# Side-chain replacements in a minibinder against FliW

The target is the bacterial flagellar assembly factor FliW: MKIPTRRFGTIEIAEDQVVYIPAGLIGFPDQKRYVLLEHKKGSPFVWFQAVDDEDLAFLLIDPLLCKPDYELLISPEDRKALELPDSCEGVQTLVIVNVTSAGPLEITANLLGPVVMNVKKRLAKQIVLYQSPYSTRFPIPVVKK

The starting minibinder is: MSFFEEFLEYFERVLRRFKEAGATREEYKEAFLFFVDLFRVIDEKADSRDFQRFLDAYERFIQ

In silico complex, binder last:
């Protein structure tokens, strides 16, 4: 299928690359179809491009690259929503990178609200880790020690 | 001020935090590569002059 994008022009994607997010992302409940676009092999960054909105994309990073001790416990309700079996691996976790310029420029990762994906089902959900100490605005990069 | 100049100022703030934390030379290199890659991902129009300015800032800081 061919989709228009502001950053990449018209791209061709396979239907099995489409990630479905039934509830959408926070602030974007009506955008439910996304594709992960790797710009360059080996880059820690991936784009999460909305299939139905050429101007909407989110920059994602593996949270372990920001915070090596990052831990995610998926609730039974979220496991059910993601159609995850009890013992199945095949979960991918990415976090949104924010670039804000209200005041001094800050580059942060939202470690509180990871995007969690069932890789085989191509289902995703943004999960809010209400009980965790994680920040929505974790500064990056940091010293890994 | 331009976005690139703000981005450079953020990069320099990060390098100061790395120095205060006792970062190794490898950790400085990783931070530099992280910022080069991030800037290229965010700014679709970045060119070799922007890369040279990152390199110049990095080299001044690791002296």
């Amino acid at each position: 299928m061919k989709i228009p994008t502001r950053r990449f022009g018209t791209i061709e994607i396979a239907e099995d690359q489409v990630v479905y997010i039934p509830a959408g992302l926070i602030g974007f409940p009506d955008q439910k179809r996304y594709v992960l676009l790797e710009h360059k092999k080996g880059s820690p960054f991936v784009w999460f491009q909305a299939v139905d909105d050429e101007d909407l994309a989110f920059l994602l990073i593996d949270p372990l690259l920001c915070k090596p001790d990052y831990e995610l416990l998926i609730s039974p309700e979220d496991r059910k929503a993601l159609e995850l079996p009890d013992s199945c691996e095949g979960v991918q976790t990415l976090v949104i990178v924010n670039v804000t310029s209200a005041g001094p420029l800050e580059i942060t990762a939202n470690l509180l609200g990871p995007v969690v994906m069932n890789v085989k089902k191509r289902l995703a959900k943004q999960i809010v880790l209400y009980q965790s100490p994680y920040s929505t605005r974790f500064p990056i990069p940091v010293v890994k020690k | 001020m331009s976005f690139f100049e703000e981005f450079l100022e953020y990069f320099e703030r990060v390098l100061r935090r790395f120095k205060e934390a006792g970062a190794t030379r490898e950790e400085y290199k990783e931070a530099f590569l992280f910022f080069v890659d991030l800037f290229r991902v965010i700014d679709e129009k970045a060119d070799s002059r922007d890369f040279q300015r990152f390199l110049d800032a990095y080299e001044r800081f690791i002296q």

All structures and binding effects described here are computed, and none is measured.

## Helix 2, its loop and the FliW P141 patch

Trial 1 applies R40→S and E44→P to the binder, and the pair is predicted to benefit binding. Binder R40, in helix 2, sits close to the like charge of FliW K40. Serine removes that charge and makes a backbone hydrogen bond to FliW H39. In the following loop, binder E44 has a salt bridge with FliW R7, which proline only grazes. Relief of the repulsion may outweigh the lost bridge, though neither replacement is tested alone. This design becomes the incumbent, the best so far and the base for further replacements.

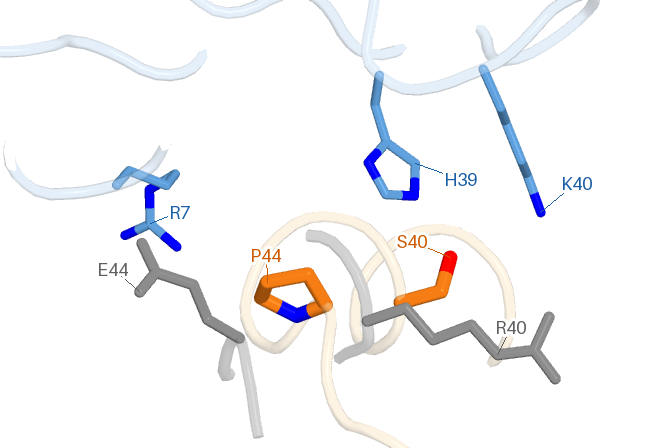
R40→S and E44→P beside FliW R7, H39 and K40, with old side chains gray, new ones orange and target residues blue. Each close-up shows one of several predicted models, with close polar atoms joined by dashes; a bond that most other predictions lack is treated as absent in the text.

In trial 2, the binder carrying F18→V and L38→V shows a large loss of predicted affinity against the incumbent. Binder F18, in helix 1, lies across FliW P141, V142 and V143, while L38, in helix 2, meets FliW F45 and I107. Valine is still hydrophobic but probably too short to fill one or both spaces. The variant cannot be placed reliably on the target, and it is dropped.

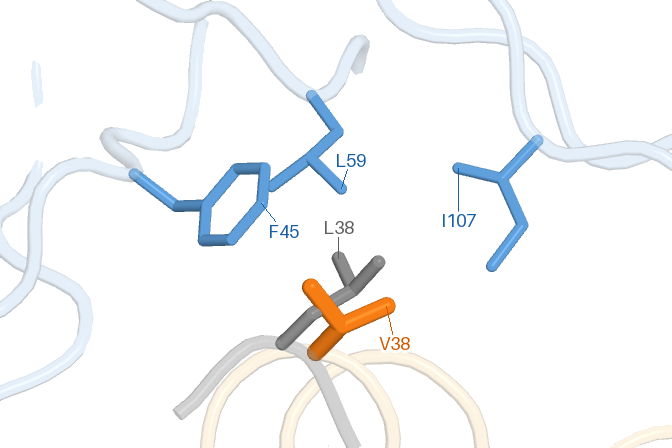
L38→V with FliW F45, L59 and I107.

Trial 3 changes the binder by V14→I and F35→Y, and what follows is a predicted impairment of binding. Both original residues rest against FliW P141, one from helix 1 and one from helix 2. An extra carbon or a polar hydroxyl may fit poorly around that proline, but there is no dependable model of the complex to confirm it. The incumbent stays.

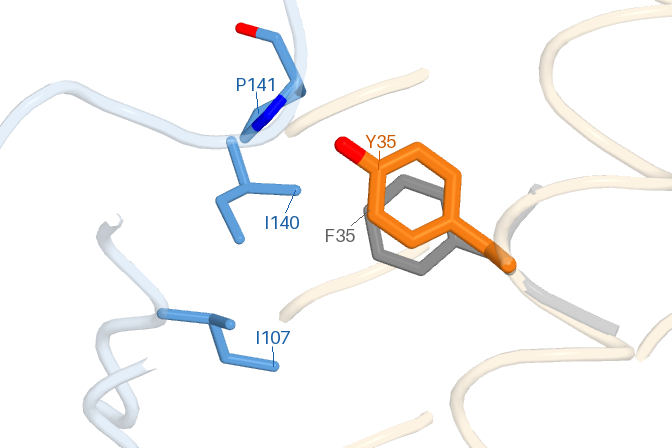
F35→Y with FliW I107, I140 and P141.

## Helix 1 along FliW L105 to I107, and helix 2 beside FliW K40

Applied in trial 4, E6→L and Y10→W are predicted to be detrimental to binding. Binder E6 leans on FliW L105. Binder Y10 covers FliW L105, E106 and I107 and hydrogen-bonds to the target backbone at I107 and I140. Tryptophan is bulkier and lacks the hydroxyl, so it plausibly cannot do both jobs. The new contacts are uncertain, and neither replacement is kept.

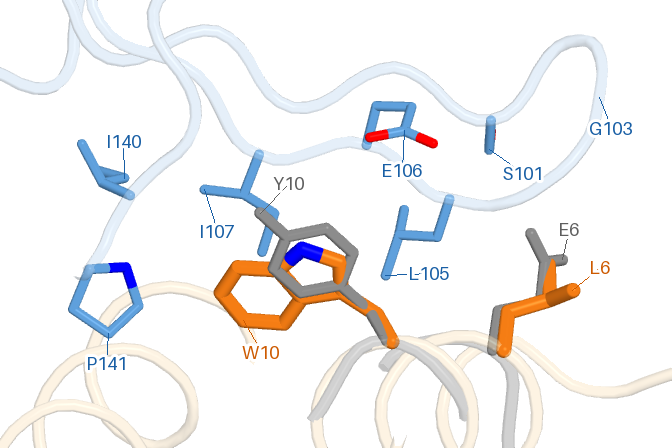
Y10→W and E6→L with FliW residues including L105, E106, I107 and I140.

Compared with the incumbent, the trial 5 binder, carrying Y10→V and F18→N, loses predicted affinity. Helix 1 gives up two aromatic rings, one at FliW L105 to I107 and one at FliW P141 to V143. Less hydrophobic coverage is a reasonable explanation, although no trustworthy bound arrangement emerges. The pair is set aside.

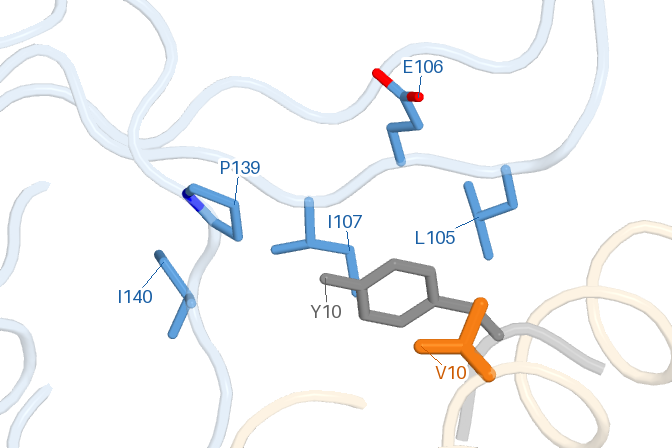
Y10→V with FliW L105, E106, I107, P139 and I140.

Trial 6 introduces D37→E and S40→P, with essentially no net effect on modelled binding. In the incumbent, binder D37 forms a salt bridge with FliW K40, hydrogen-bonds to FliW S43 and touches FliW F45. The longer glutamate keeps the bridge and the F45 contact, trading S43 for FliW P44. Proline, which has no backbone NH, loses the hydrogen bond to FliW H39. This edge seems tolerant of some rearrangement, but the incumbent stands.

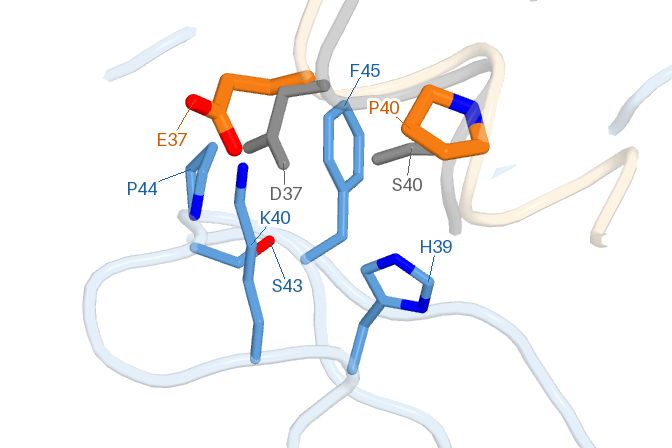
D37→E and S40→P with FliW H39, K40, S43, P44 and F45.

In trial 7, Y10→V and F18→A are predicted to be strongly detrimental. The same two rings go as in trial 5, and again the binder's placement is unresolved. The two variants differ only at position 18, so in this background alanine appears to serve less well than asparagine, perhaps because a methyl group reaches so little of FliW P141 to V143. Neither replacement carries forward.

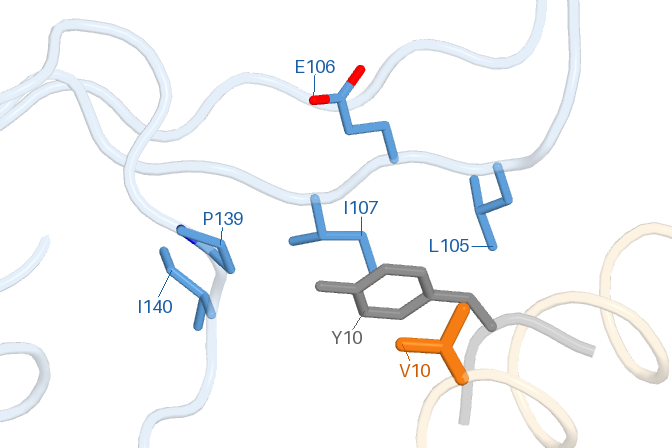
Y10→V alongside FliW L105 to I107, P139 and I140.

## Around FliW L105 and P141

The trial 8 binder, carrying E6→Q and F32→Y, shows a gain in predicted affinity over the incumbent. Glutamine lies against FliW L105 just as glutamate does, and binder position 32, in helix 2, has no consistent target contact with either ring. A neutral amide may suit a leucine neighbor better than a charge, but the contacts do not explain the gain. Both replacements join the incumbent.

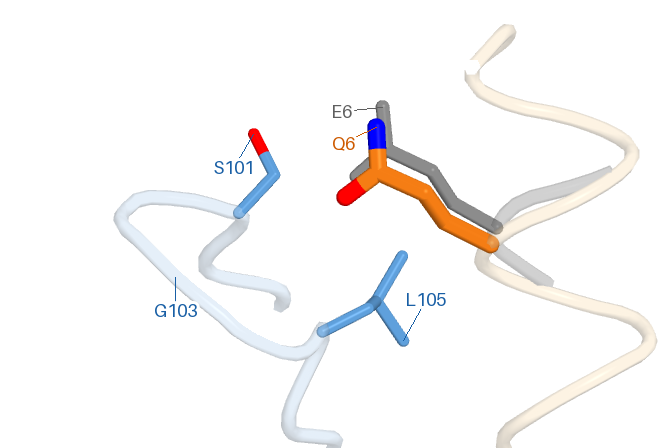
E6→Q with FliW S101, G103 and L105.

Trial 9 changes the binder by F35→M and K45→N, and the computed result is enhanced binding. Methionine keeps the contact with FliW P141, while binder loop position 45 makes no lasting target contact before or after. A flexible, nonpolar chain may settle against the proline better than phenylalanine or the tyrosine of trial 3, though the loop replacement could matter just as much. Both are carried forward.

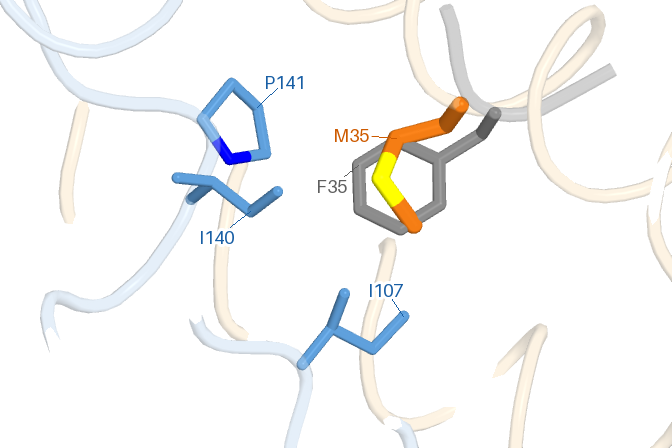
F35→M with FliW I107, I140 and P141.

Applied in trial 10, Y10→P and R17→V are predicted to harm binding severely. Binder R17 only brushes FliW P139 to P141, whereas Y10 supplies both packing and hydrogen bonds to the target backbone. Proline removes that side chain and is also likely to distort helix 1, making it the stronger suspect. No reliable complex is obtained, and the incumbent is unchanged.

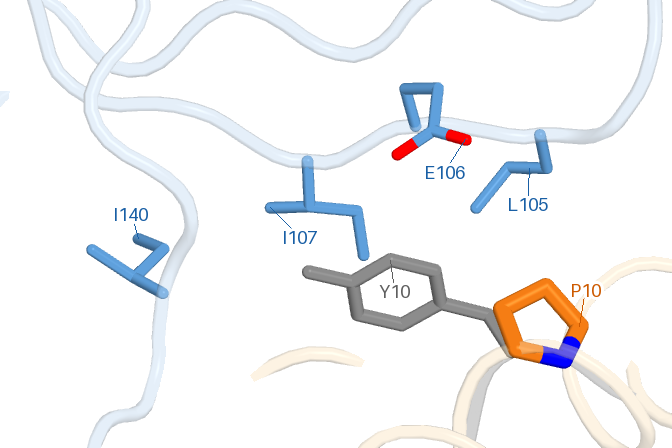
Y10→P, with the variant laid onto the earlier design's pose, beside FliW L105, E106, I107 and I140.

With A31→E and S40→M, the trial 11 binder shows a large loss of expected affinity relative to the incumbent. Both helix 2 positions make only glancing contact beforehand, A31 with FliW P141 and S40 with FliW H39 and K40. Glutamate may push a charge into the nonpolar surroundings of P141, but the new contacts are unclear and methionine could share the blame. The pair is discarded.

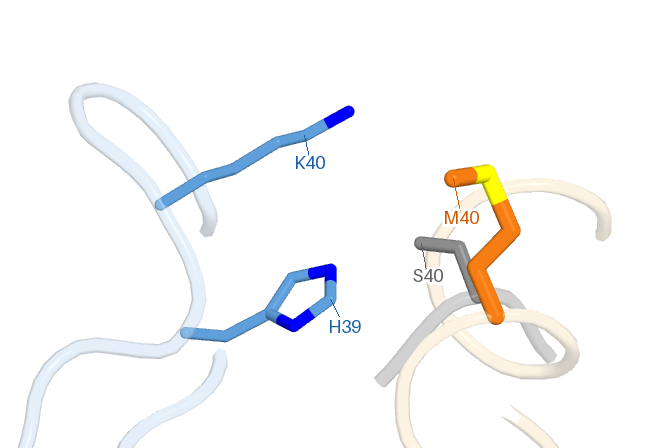
S40→M with FliW H39 and K40.

Trial 12 combines R13→P with A31→E, and predicted binding is heavily impaired. Binder R13 has a salt bridge with FliW E106 and a hydrogen bond to the backbone of FliW L105. Proline loses both and may bend helix 1. Binder E31 now presses on FliW P141, while binder F18 loses FliW P141 and V142. That fits the idea that position 31 should stay small, though A31→E is never tested alone. The incumbent remains.

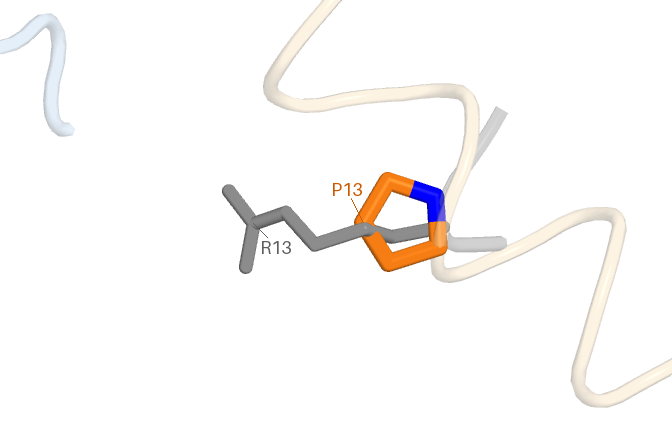
R13→P, with the old binder laid onto the new pose and no target residue close enough to draw.

## The FliW tail and the K40 to F45 stretch

In trial 13, F18→K and D37→M are predicted to be detrimental to binding. Lysine touches FliW V143 and hydrogen-bonds to the target backbone at V142 and V143, but lacks the ring's packing against P141 and V142. Methionine retains FliW F45 while giving up the salt bridge to FliW K40 and the hydrogen bond to FliW S43. The new hydrogen bonds apparently do not repay these losses, and the pair is dropped.

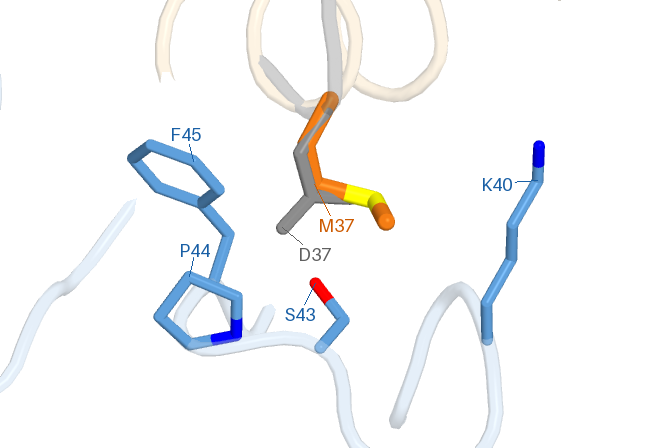
D37→M with FliW K40, S43, P44 and F45.

Against the incumbent, the trial 14 binder with F18→N and D37→F shows lower computed affinity. Asparagine keeps FliW V143 and bonds to the backbone of FliW K144, but lets go of P141 and V142. Phenylalanine spreads over FliW K40 and G42 to F45, yet cannot make aspartate's salt bridge or hydrogen bond. Broader contact seems no substitute for matched chemistry, and neither replacement is kept.

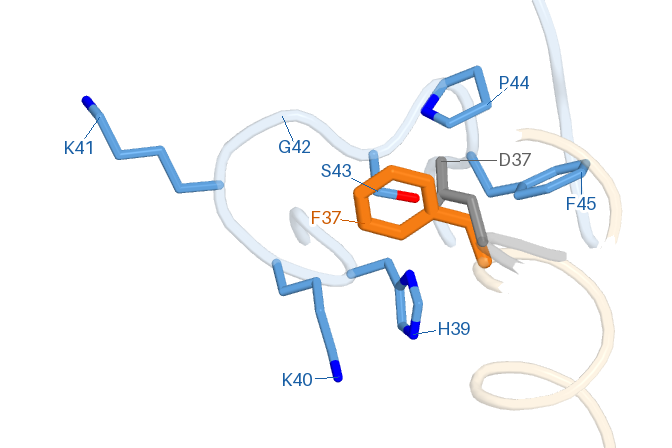
D37→F with FliW H39 through F45.

Trial 15 changes the binder by R17→E and I62→T, and what follows is a predicted enhancement. Position 17 loses its faint contact with FliW P139 to P141, and position 62, in helix 3, has no stable target contact either way. Elsewhere, binder F7 gains FliW L105, and binder I42 takes over FliW V99 from binder F3. Binder Y10 loses FliW E106 and its hydrogen bond to FliW I107. These mixed shifts offer no clear cause. The variant becomes the incumbent.

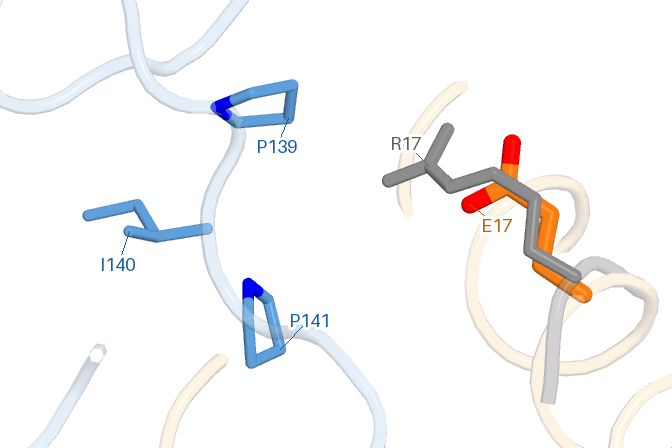
R17→E with FliW P139, I140 and P141.

## The hydrophobic surface around FliW V99 and I107

Applied in trial 16, Y10→V and I42→L are predicted to be highly detrimental. Valine reaches only FliW L105, losing the packing with FliW I107 and the hydrogen bond to FliW I140. Leucine keeps FliW V99 but loses a backbone hydrogen bond to FliW R7, and binder R13 no longer bonds to FliW L105. These contacts suggest why valine is a poor stand-in for Y10, although both replacements may contribute. The incumbent holds.

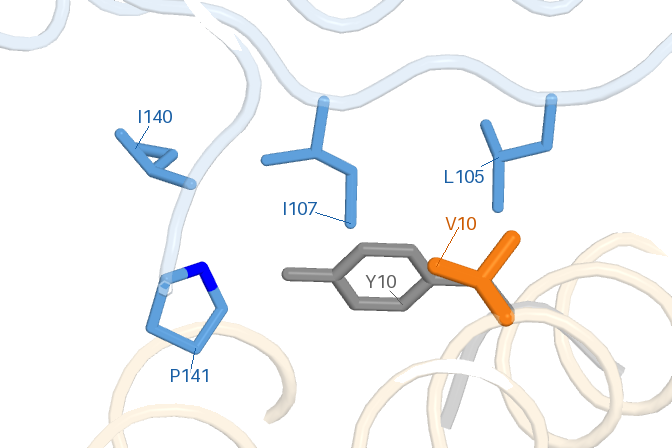
Y10→V with FliW L105, I107, I140 and P141.

The trial 17 binder, carrying F3→Y and A21→K, shows much lower predicted affinity than the incumbent. Both helix 1 positions keep their partners, FliW L105 and V143 respectively. Binder V41 loses FliW L59, while binder F7 and Y10 gain contacts. Adding polar groups beside nonpolar partners may be costly, but the contacts do not account for so large a drop. The pair is rejected.

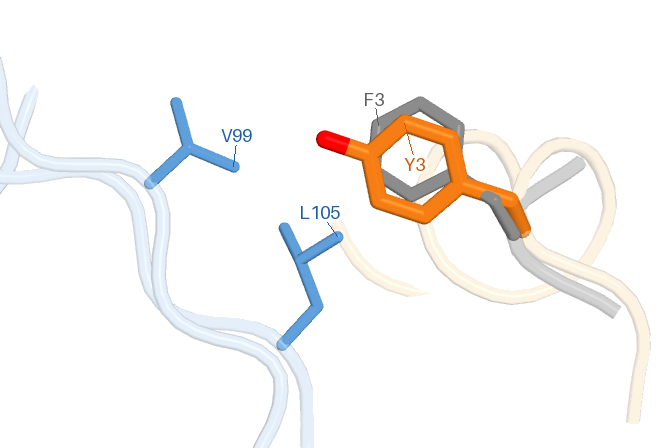
F3→Y with FliW V99 and L105.

Trial 18 brings in F18→L and L38→Y, and modelled binding is greatly impaired. Leucine holds only FliW V143 from the stretch that phenylalanine covers. Tyrosine keeps FliW F45 and I107 and adds L59, but binder F7, A21 and I42 lose FliW L105, V143 and V99 respectively, with new contacts forming elsewhere. The larger ring may shift the helices just as the shorter leucine loosens their hold on the target's tail. Neither replacement is adopted.

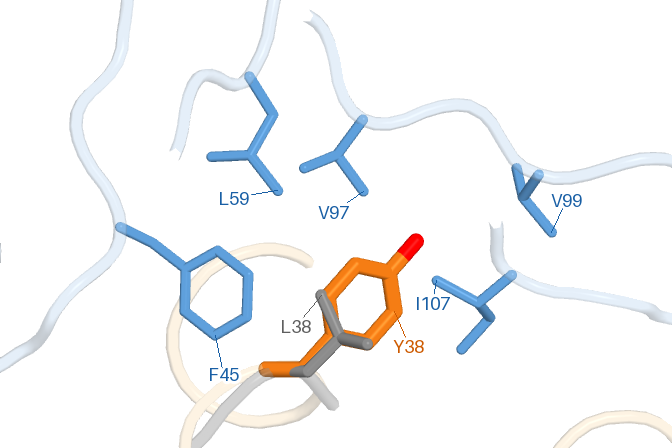
L38→Y with FliW F45, L59, V97, V99 and I107.

## The whole interface

The best design overall comes from trial 15 and is predicted to bind far better than the start. It carries E6→Q, R17→E, F32→Y, F35→M, R40→S, E44→P, K45→N and I62→T, and its interface is modelled with confidence.

Its sequence is: MSFFEQFLEYFERVLREFKEAGATREEYKEAYLFMVDLFSVIDPNADSRDFQRFLDAYERFTQ

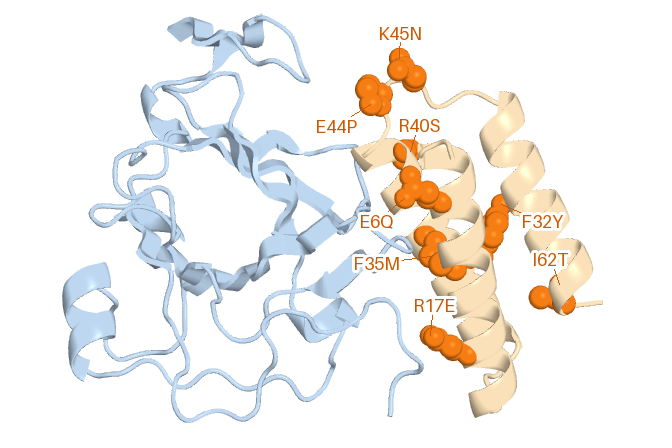
The final complex, with FliW pale blue, the binder pale orange and side chains that differ from the start as orange spheres.

The predictions favor a hydrophobic face built from two helices, with polar contacts at its edges. On helix 1, they favor tyrosine at 10, which packs against FliW L105 and I107 while bonding to the target backbone, and phenylalanine at 18, which spans FliW P141 to V143. Every variant that replaces either fares worse, though always with a second replacement present. Binder F3, F7, V14 and A21 extend the nonpolar face, and R13 adds a hydrogen bond.

On helix 2, binder F34, L38 and V41 cover the hydrophobic surface around FliW F45, and methionine at 35 suits FliW P141. Beside FliW K40, the predictions favor an acid at binder position 37 and a small, uncharged residue at 40. Since all replacements come in pairs, the cautions are inferences too: avoid proline within helix 1, loss of the rings at 10 and 18, a change of size at 38, long charged side chains in place of the alanines at 21 and 31, and a positive charge facing FliW K40.